Researcher: The site on this DUF732 domain-containing protein from Mycolicibacterium anyangense mixes greasy helical side chains with charged groups and loops. How does an antibody Fv cover the former without stranding the latter?

Target: MAVGLMLGFRAAPAEAVEAWECDIMMPAADRIETALNMVSPNGTPFYVAGQLRNALSPLYGLTAPTSVDLRIRSVLVAADIDNSDPYRPASPEQLATDLATARQDLAAVRADCAP

Starting Fv: VH: QVQLVQSGAEVKKPGSSVKVSCKASGGTFSKYPIGWVRQAPGQGLEWVGSVLPSFGATNYARKFQGRVTITADKSSNIAYMELTSLRFEDTAVYYCARGIRNIEDPELFFLLLSMGVWGQGTTVTVSS VL: QSALTQPPSASGSPGQSVTISCTGTYNDPIKIILFSWYQQHAGKVPKLMIFEDSNRPSGVPDRFSGSKSGNTASLTVSGLQAEDEADYYCSSGDFSLKAYVFGGGTKLTVL

This is the structural model for those sequences.
């Protein structure tokens, strides 16, 4: 990988994610994935947004870029599911885009924490 | 439908403090971040800081750190911005604005701060 | 760290399209950097035109569109009208600065 390595130009400070971070990130990723798998084009059960939000609290305080990406994208997916933005309700296209990106962010977390 | 109404214009001396209020009506206030943005005469928009009222979480632009305090009173639906040690360069219109996203992240809500509802602005003039 | 650079001015004739750019100068290590665009007429409060790179709030005409490629966001105003003459600001969050940032603004003139 040249300049602009897979985590941007270079992983800041060129450090791998620490083992203790992965001990937190991986169970959270599993719970997030479970919630994302309940998102359906035919209608998402209303409790899925809550489940997704509940899965995010262990990630608070973590600064690994992949965990931040996953956490914030998951906040957007939950908001899309709830249609909780009265200013502009999320479209099916917006939900699909955010969901696909969240799955990419999950994969990035898992790659950072792979043995 | 949501409206933000700010306190009136202020004339202040250098070294003093100002506290601008921002009252929200017509909707859920506490789930949305409230940002404070200023604009000096003839200049662009500058973010001062923000608060997420449900968590009492704040963040401030580095240049105001130590001089600004942003708070929210959930019981009254009023947010406040206090700026201390005023300088001539602090002369500006100060806007409050509400974010468009329901945010439940007290650390990183500034990444999602798209401000959809704006107050009318409060002119603060610092002169001797 | 990150700064948002906009051209200071742009212009077009009625009916034409104009694109205003907004470029970040630092690649943030996180990927979720979402751009917004605000319109401000002289003497008026800012108005949100685009959020999360390409989404239009209710009431914003579809001739306003936003896009992003790399670290550059673009606002395109098609079918330019006299009322589009205003200042336009881009903005985004910045993880490295732990801050929200505005570009310097672009004055759009309708000729």
């Amino acid at each position: 990988m040249a300049v602009g390595l897979m985590l941007g130009f270079r992983a800041a400070p060129a450090e791998a994610v620490e083992a203790w971070e992965c001990d937190i990130m991986m169970p959270a990723a599993d719970r997030i994935e479970t919630a994302l798998n309940m998102v359906s084009p035919n209608g998402t059960p209303f409790y899925v947004a809550g489940q997704l939000r509940n899965a995010l609290s262990p990630l608070y305080g973590l600064t690994a870029p992949t965990s931040v990406d996953l956490r914030i994208r998951s906040v957007l997916v939950a908001a899309d599911i709830d249609n909780s933005d009265p200013y502009r309700p999320a479209s099916p296209e917006q939900l699909a885009t955010d969901l696909a990106t969240a799955r990419q962010d999950l994969a990035a977390v898992r790659a950072d924490c792979a043995p | 439908q949501v409206q933000l109404v700010q306190s009136g214009a202020e004339v202040k001396k250098p070294g003093s403090s100002v506290k601008v209020s921002c009252k929200a009506s017509g909707g859920t206030f506490s789930k949305y971040p409230i940002g404070w943005v200023r604009q000096a005469p003839g200049q662009g928009l500058e973010w001062v800081g923000s608060v997420l009222p449900s968590f009492g979480a704040t963040n401030y632009a580095r240049k105001f750190q130590g001089r600004v305090t942003i708070t929210a009173d959930k019981s009254s639906n009023i947010a406040y911005m206090e700026l201390t040690s005023l300088r001539f360069e602090d002369t500006a219109v100060y806007y409050c604005a509400r974010g468009i996203r329901n945010i439940e992240d007290p650390e990183l809500f500034f990444l999602l701060l798209s401000m959809g509802v704006w107050g009318q602005g409060t002119t603060v003039t610092v002169s001797s | 760290q990150s700064a948002l650079t906009q051209p200071p001015s742009a212009s077009g004739s009625p009916g034409q399209s104009v694109t205003i750019s907004c470029t970040g100068t630092y690649n943030d290590p996180i990927k979720i950097i979402l751009f917004s665009w605000y319109q401000q007429h002289a003497g008026k409060v800012p108005k949100l035109m685009i959020f999360e790179d390409s989404n239009r709030p209710s009431g914003v005409p579809d001739r306003f569109s936003g896009s992003k490629s790399g670290n550059t966001a673009s606002l395109t105003v098609s079918g330019l009208q006299a009322e589009d003459e205003a200042d336009y600001y881009c903005s985004s969050g910045d993880f490295s600065l732990k801050a929200y940032v505005f570009g310097g603004g672009t004055k759009l003139t309708v000729l």

Modeller: Every structure and binding outcome here is a computed estimate, not a measurement. H: and L: mark the Fv's heavy and light chains, unprefixed residues are the target's, and numbering is sequential along each chain. The baseline is the best design so far.

Researcher: H:Leu108 in CDR-H3 rests on Val68, Arg71 and Ile72. What is your verdict on H:L108Y?

Modeller: Very unfavourable; predicted binding falls sharply. No reliable complex emerges, perhaps because tyrosine is too bulky for this spot on the helix.

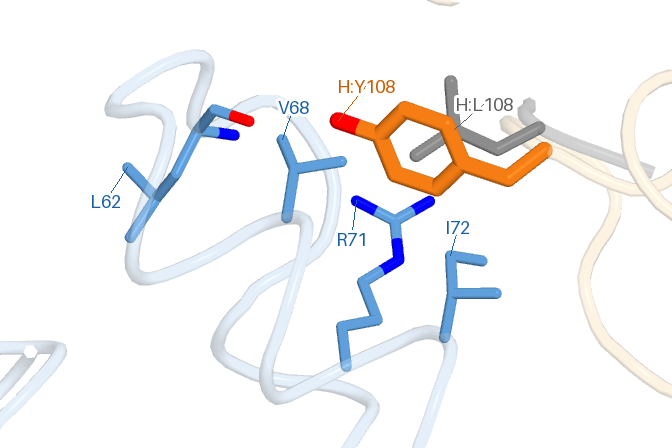
H:L108Y overlaid on the baseline pose near Val68, Arg71 and Ile72, with the old side chain gray, the new orange and the target blue. Each close-up shows one of several predicted models, with close polar atoms joined by dashes; some don't hold up in repeat predictions, and the text doesn't count them.

Researcher: H:Leu112 lies against Ile72 and Leu76. Which way, if any, does H:L112H move binding?

Modeller: Far downward in the prediction, leaving the placement uncertain. A polar imidazole probably suits these hydrocarbon neighbours poorly.

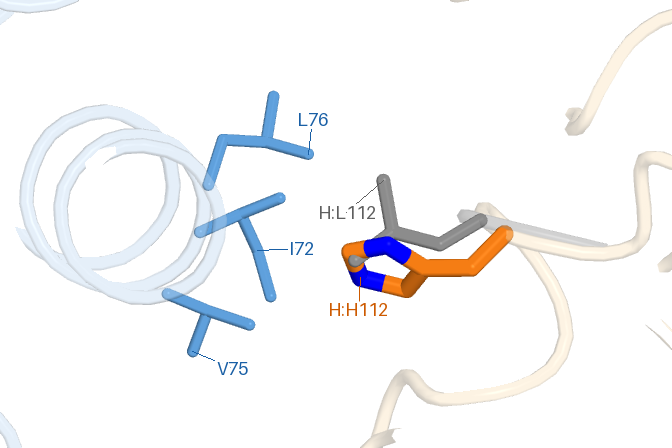
H:L112H overlaid on the baseline pose near Ile72, Val75 and Leu76.

Researcher: Back at H:Leu108, on Val68, Arg71 and Ile72, does H:L108G make a better binder?

Modeller: No, a much poorer one is predicted, without a dependable pose. With tyrosine also failing, leucine's size and shape seem to matter.

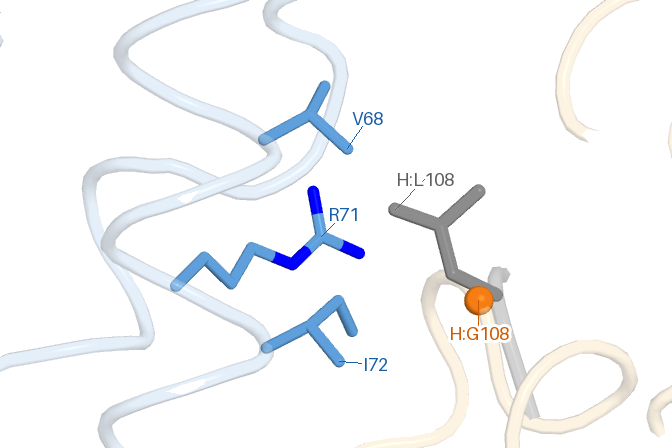
H:L108G overlaid on the baseline pose near Val68, Arg71 and Ile72.

Researcher: H:Asn102 only grazes Ser84. Where does H:N102P push binding?

Modeller: Steeply downward, as modelled, with no convincing complex. So faint a contact cannot explain that; proline may distort CDR-H3.

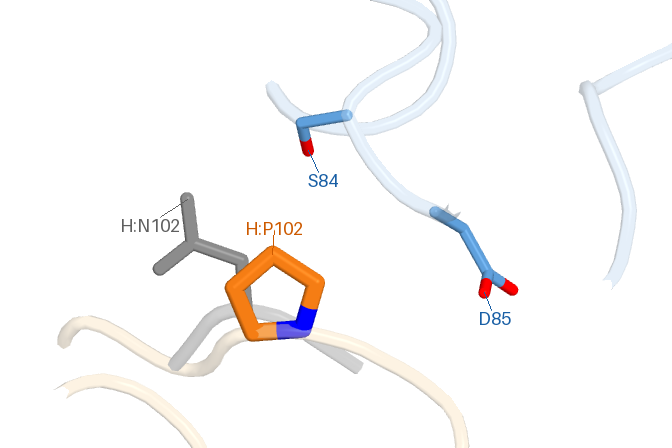
H:N102P overlaid on the baseline pose near Ser84 and Asp85.

Researcher: L:Ile30 in CDR-L1 covers Pro65 and Val68. Is L:I30T good or bad for binding?

Modeller: Predicted to be very bad, and the docking becomes uncertain. Threonine keeps the branching but probably offers too little nonpolar surface.

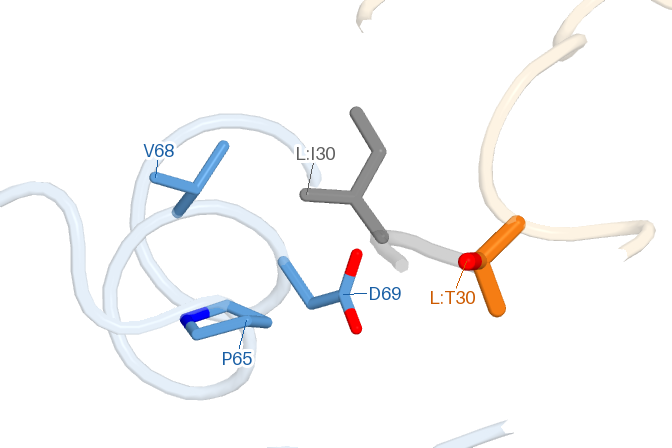
L:I30T overlaid on the baseline pose near Pro65, Val68 and Asp69.

Researcher: H:Gly116 brushes Tyr87, while L:Ile32 contacts Asp69, Ile72 and Arg73. Would H:G116W with L:I32L be preferred?

Modeller: No; predicted binding is about equal, so the starting design remains the baseline. The tryptophan meets Tyr87. The leucine keeps a backbone hydrogen bond to Asp69 but stops packing against it, and H:Leu108 loses Val68. Gains and losses may cancel.

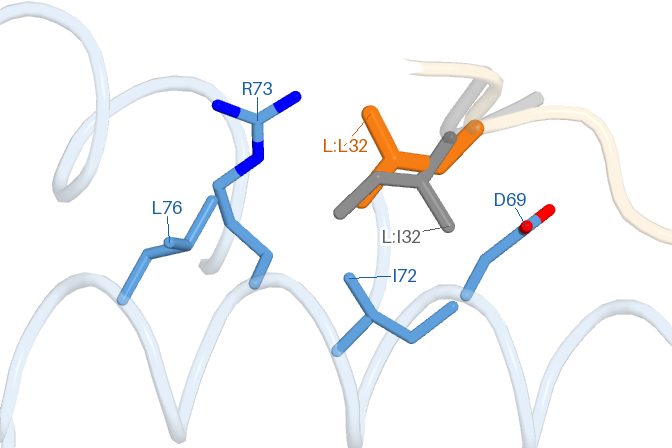
L:I32L beside Asp69, Ile72, Arg73 and Leu76.

Researcher: L:Ile33 has no lasting target contact, and framework residue L:Phe51 leans on Arg88. Your verdict on L:I33H with L:F51Y?

Modeller: Favourable; predicted binding rises, and both enter the baseline. L:Tyr51 hydrogen-bonds to Asp85 and lies against Asp85, Tyr87 and Arg88, while L:Asn55 gains a hydrogen bond to Arg88. The added hydroxyl plausibly suits this polar loop. L:His33 still makes no steady contact, but neither substitution is tested alone.

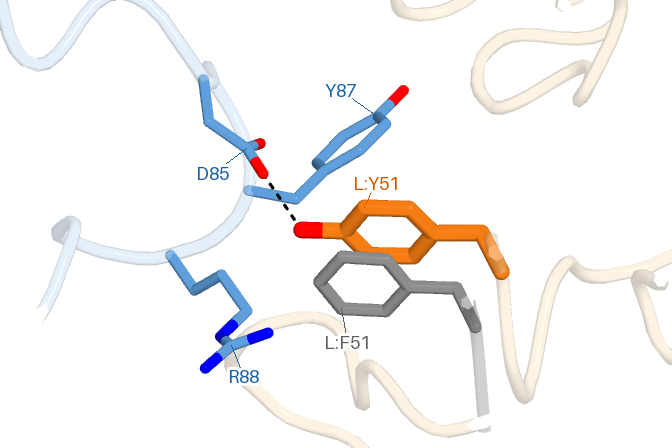
L:F51Y beside Asp85, Tyr87 and Arg88.

Researcher: H:Gly99 has no consistent target contact. Does H:G99D move binding either way?

Modeller: Predicted binding stays about level, and the baseline stands. The aspartate finds no partner and the pose shifts. H:Glu104 reaches Arg53, but H:Arg101 loses Leu76 and its Asp85 salt bridge, apparently part of an even trade.

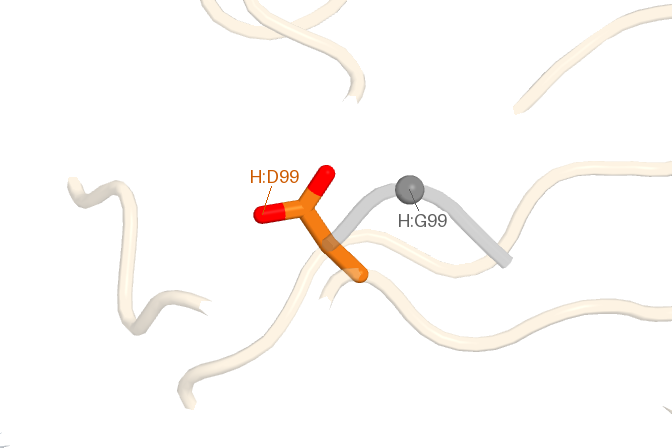
H:G99D, with no target residue near enough to draw.

Researcher: H:Glu107 now sits against Gly61. Is the H:E107I version a better binder?

Modeller: Yes, by prediction, and it becomes the baseline. The contacts hardly explain why: isoleucine only skims Gly61, L:Ser58 loses a backbone hydrogen bond with Tyr87, and L:Glu52 approaches the like-charged Asp85. Glutamate's starting salt bridge to Arg71 is already absent, so removing an unpaired charge may help.

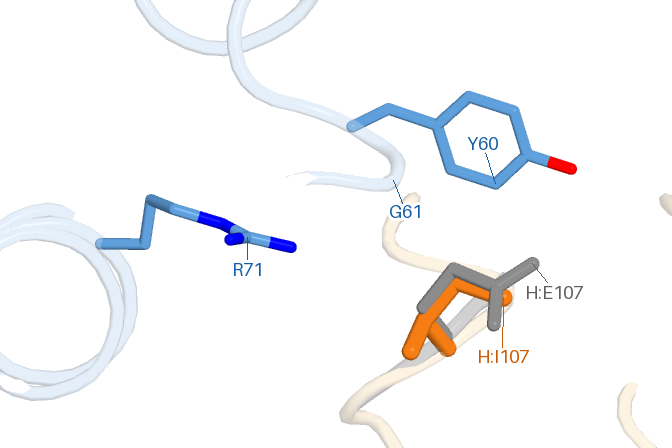
H:E107I beside Tyr60, Gly61 and Arg71.

Researcher: Returning to L:Ile30, over Pro65 and Val68, which way does L:I30Y push binding?

Modeller: Downward, according to the prediction. Tyrosine keeps both contacts and hydrogen-bonds to the Thr63 backbone, but L:Ile32 loses Arg73. The larger ring may unsettle CDR-L1.

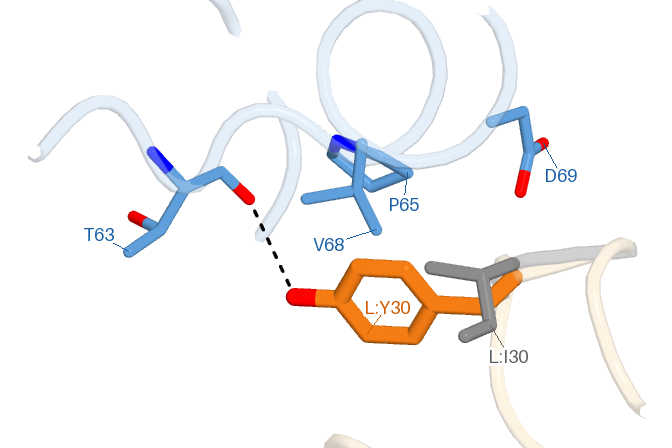
L:I30Y beside Thr63, Pro65, Val68 and Asp69.

Researcher: H:Leu112 now touches Ile72 and Val75, and L:Phe95 touches Thr63 and Val68. Good or bad: H:L112S with L:F95M?

Modeller: Very bad for predicted binding, with no trustworthy pose. Serine's loss of hydrophobic cover would fit the histidine trial, but methionine may share the blame.

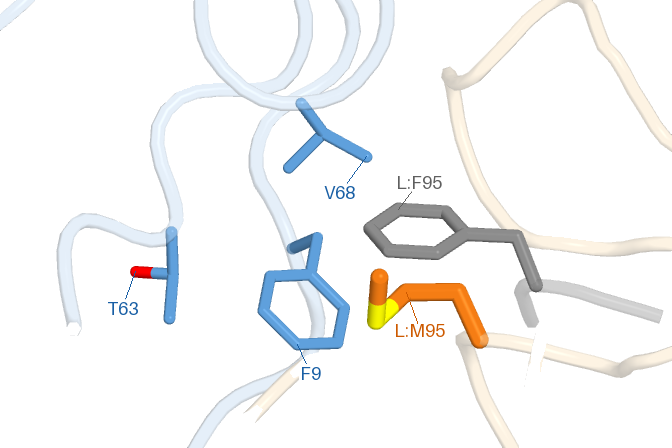
L:F95M near Phe9, Thr63 and Val68.

Researcher: Again replacing L:Ile30 on Pro65 and Val68, would L:I30S be preferred?

Modeller: No, the baseline is predicted to bind far better. Serine hydrogen-bonds to Asp69 but abandons both nonpolar contacts, and L:Lys31 and L:Ile32 lose some packing too. Together, the three replacements suggest a need for a medium-sized hydrophobic side chain.

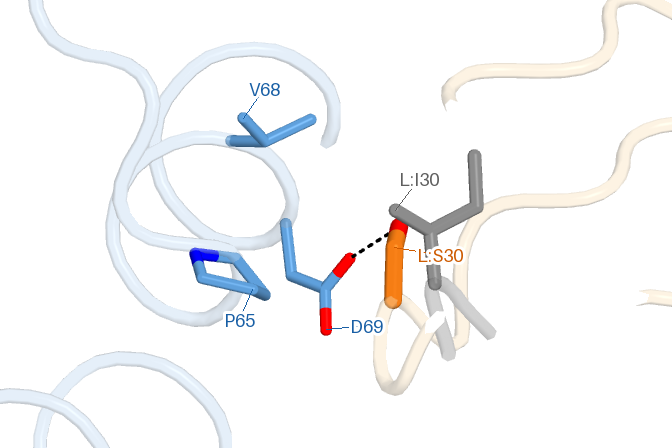
L:I30S beside Pro65, Val68 and Asp69.

Researcher: H:Leu111 rests on Ile72. How do you judge H:L111E?

Modeller: Unfavourable; computed binding drops. Glutamate still reaches Ile72, but H:Pro106 loses Tyr60 and L:Ile32 loses Arg73. A carboxylate is probably costly to bury beside this greasy patch.

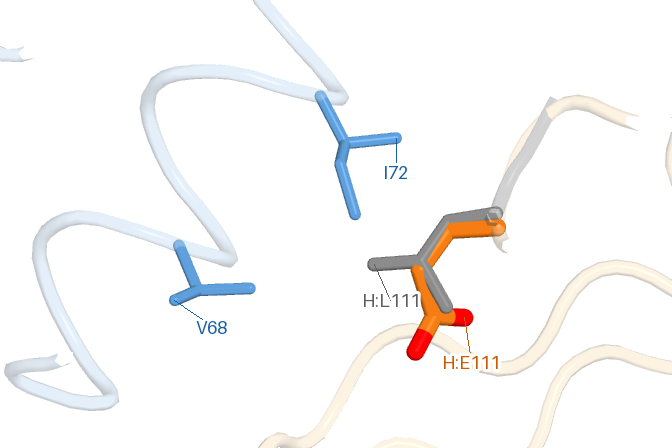
H:L111E near Val68 and Ile72.

Researcher: L:Arg56 in CDR-L2 has only glancing contact with Tyr87 and Arg88. Does L:R56L move binding?

Modeller: Not appreciably in the prediction, so arginine stays. Leucine merely brushes Tyr87, suggesting a peripheral position.

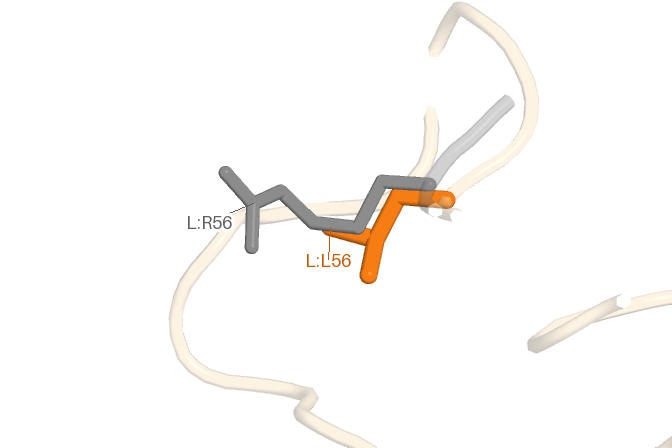
L:R56L, with no target residue within drawing range.

Researcher: H:Ile100 presses on Pro86 and Tyr87. Does H:I100G give a better binder?

Modeller: Yes, it is predicted to bind better and joins the baseline. H:Gly100 and H:Ser114 now hydrogen-bond to Tyr87 through their backbones, H:Arg101 packs against Asp85, and H:Ile103 reaches Val75. L:Glu52 also no longer crowds Asp85. Removing the side chain seems to let Tyr87 settle against the CDR-H3 main chain.

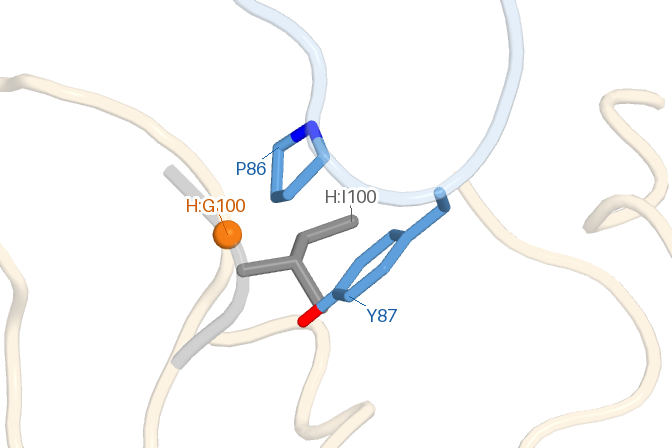
H:I100G beside Pro86 and Tyr87.

Researcher: H:Gly100 has that backbone bond to Tyr87, which L:Pro57 just grazes. Where does H:G100N with L:P57A push binding?

Modeller: Downward, as computed. Asparagine contacts and hydrogen-bonds to Tyr87, and alanine still grazes it. However, the new H:Arg101 and H:Ile103 packing disappears, as does the backbone bond from H:Glu104 to Tyr60. A side chain at H:100 may crowd the loop again, though the alanine's effect cannot be separated.

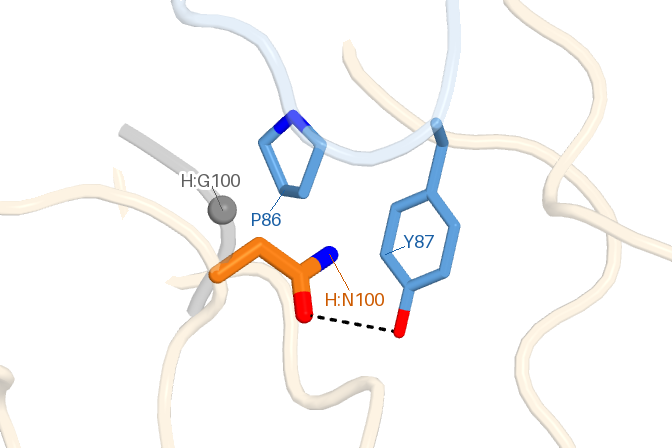
H:G100N beside Pro86 and Tyr87.

Researcher: Which design is best overall?

Modeller: The one carrying L:I33H, L:F51Y, H:E107I and H:I100G. Its interface is confidently modelled, and it is predicted to bind far better than the start.

Final Fv: VH: QVQLVQSGAEVKKPGSSVKVSCKASGGTFSKYPIGWVRQAPGQGLEWVGSVLPSFGATNYARKFQGRVTITADKSSNIAYMELTSLRFEDTAVYYCARGGRNIEDPILFFLLLSMGVWGQGTTVTVSS VL: QSALTQPPSASGSPGQSVTISCTGTYNDPIKIHLFSWYQQHAGKVPKLMIYEDSNRPSGVPDRFSGSKSGNTASLTVSGLQAEDEADYYCSSGDFSLKAYVFGGGTKLTVL

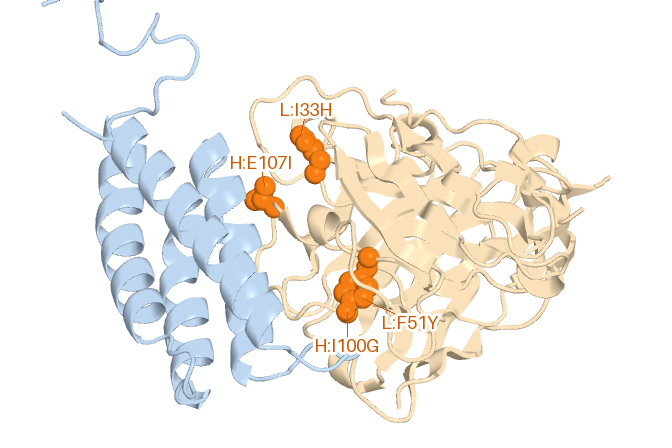
The final complex, with the target pale blue, the Fv pale orange and the changed side chains as orange spheres.

Researcher: What does this target want from a binder?

Modeller: The predictions favour medium-sized aliphatic side chains over Pro65, Val68, Ile72, Val75 and Leu76, supplied by H:Leu108, H:Leu111, H:Leu112 and L:Ile30, with L:Ile32 and L:Phe95 alongside. Around that patch, the final model pairs H:Asp105 with Arg71 and H:Arg101 with Asp85, and the CDR-L1 backbone bonds to Asp69.

At the Asp85 to Arg88 loop, they favour room and hydrogen bonds: glycine at H:100 lets Tyr87 meet the backbone, and tyrosine at L:51, tested only alongside L:His33, engages Asp85. They also prefer isoleucine to glutamate at H:107.

They argue against proline at H:102, and against polar, charged, tiny or oversized replacements on the hydrophobic patch, even those that add a hydrogen bond.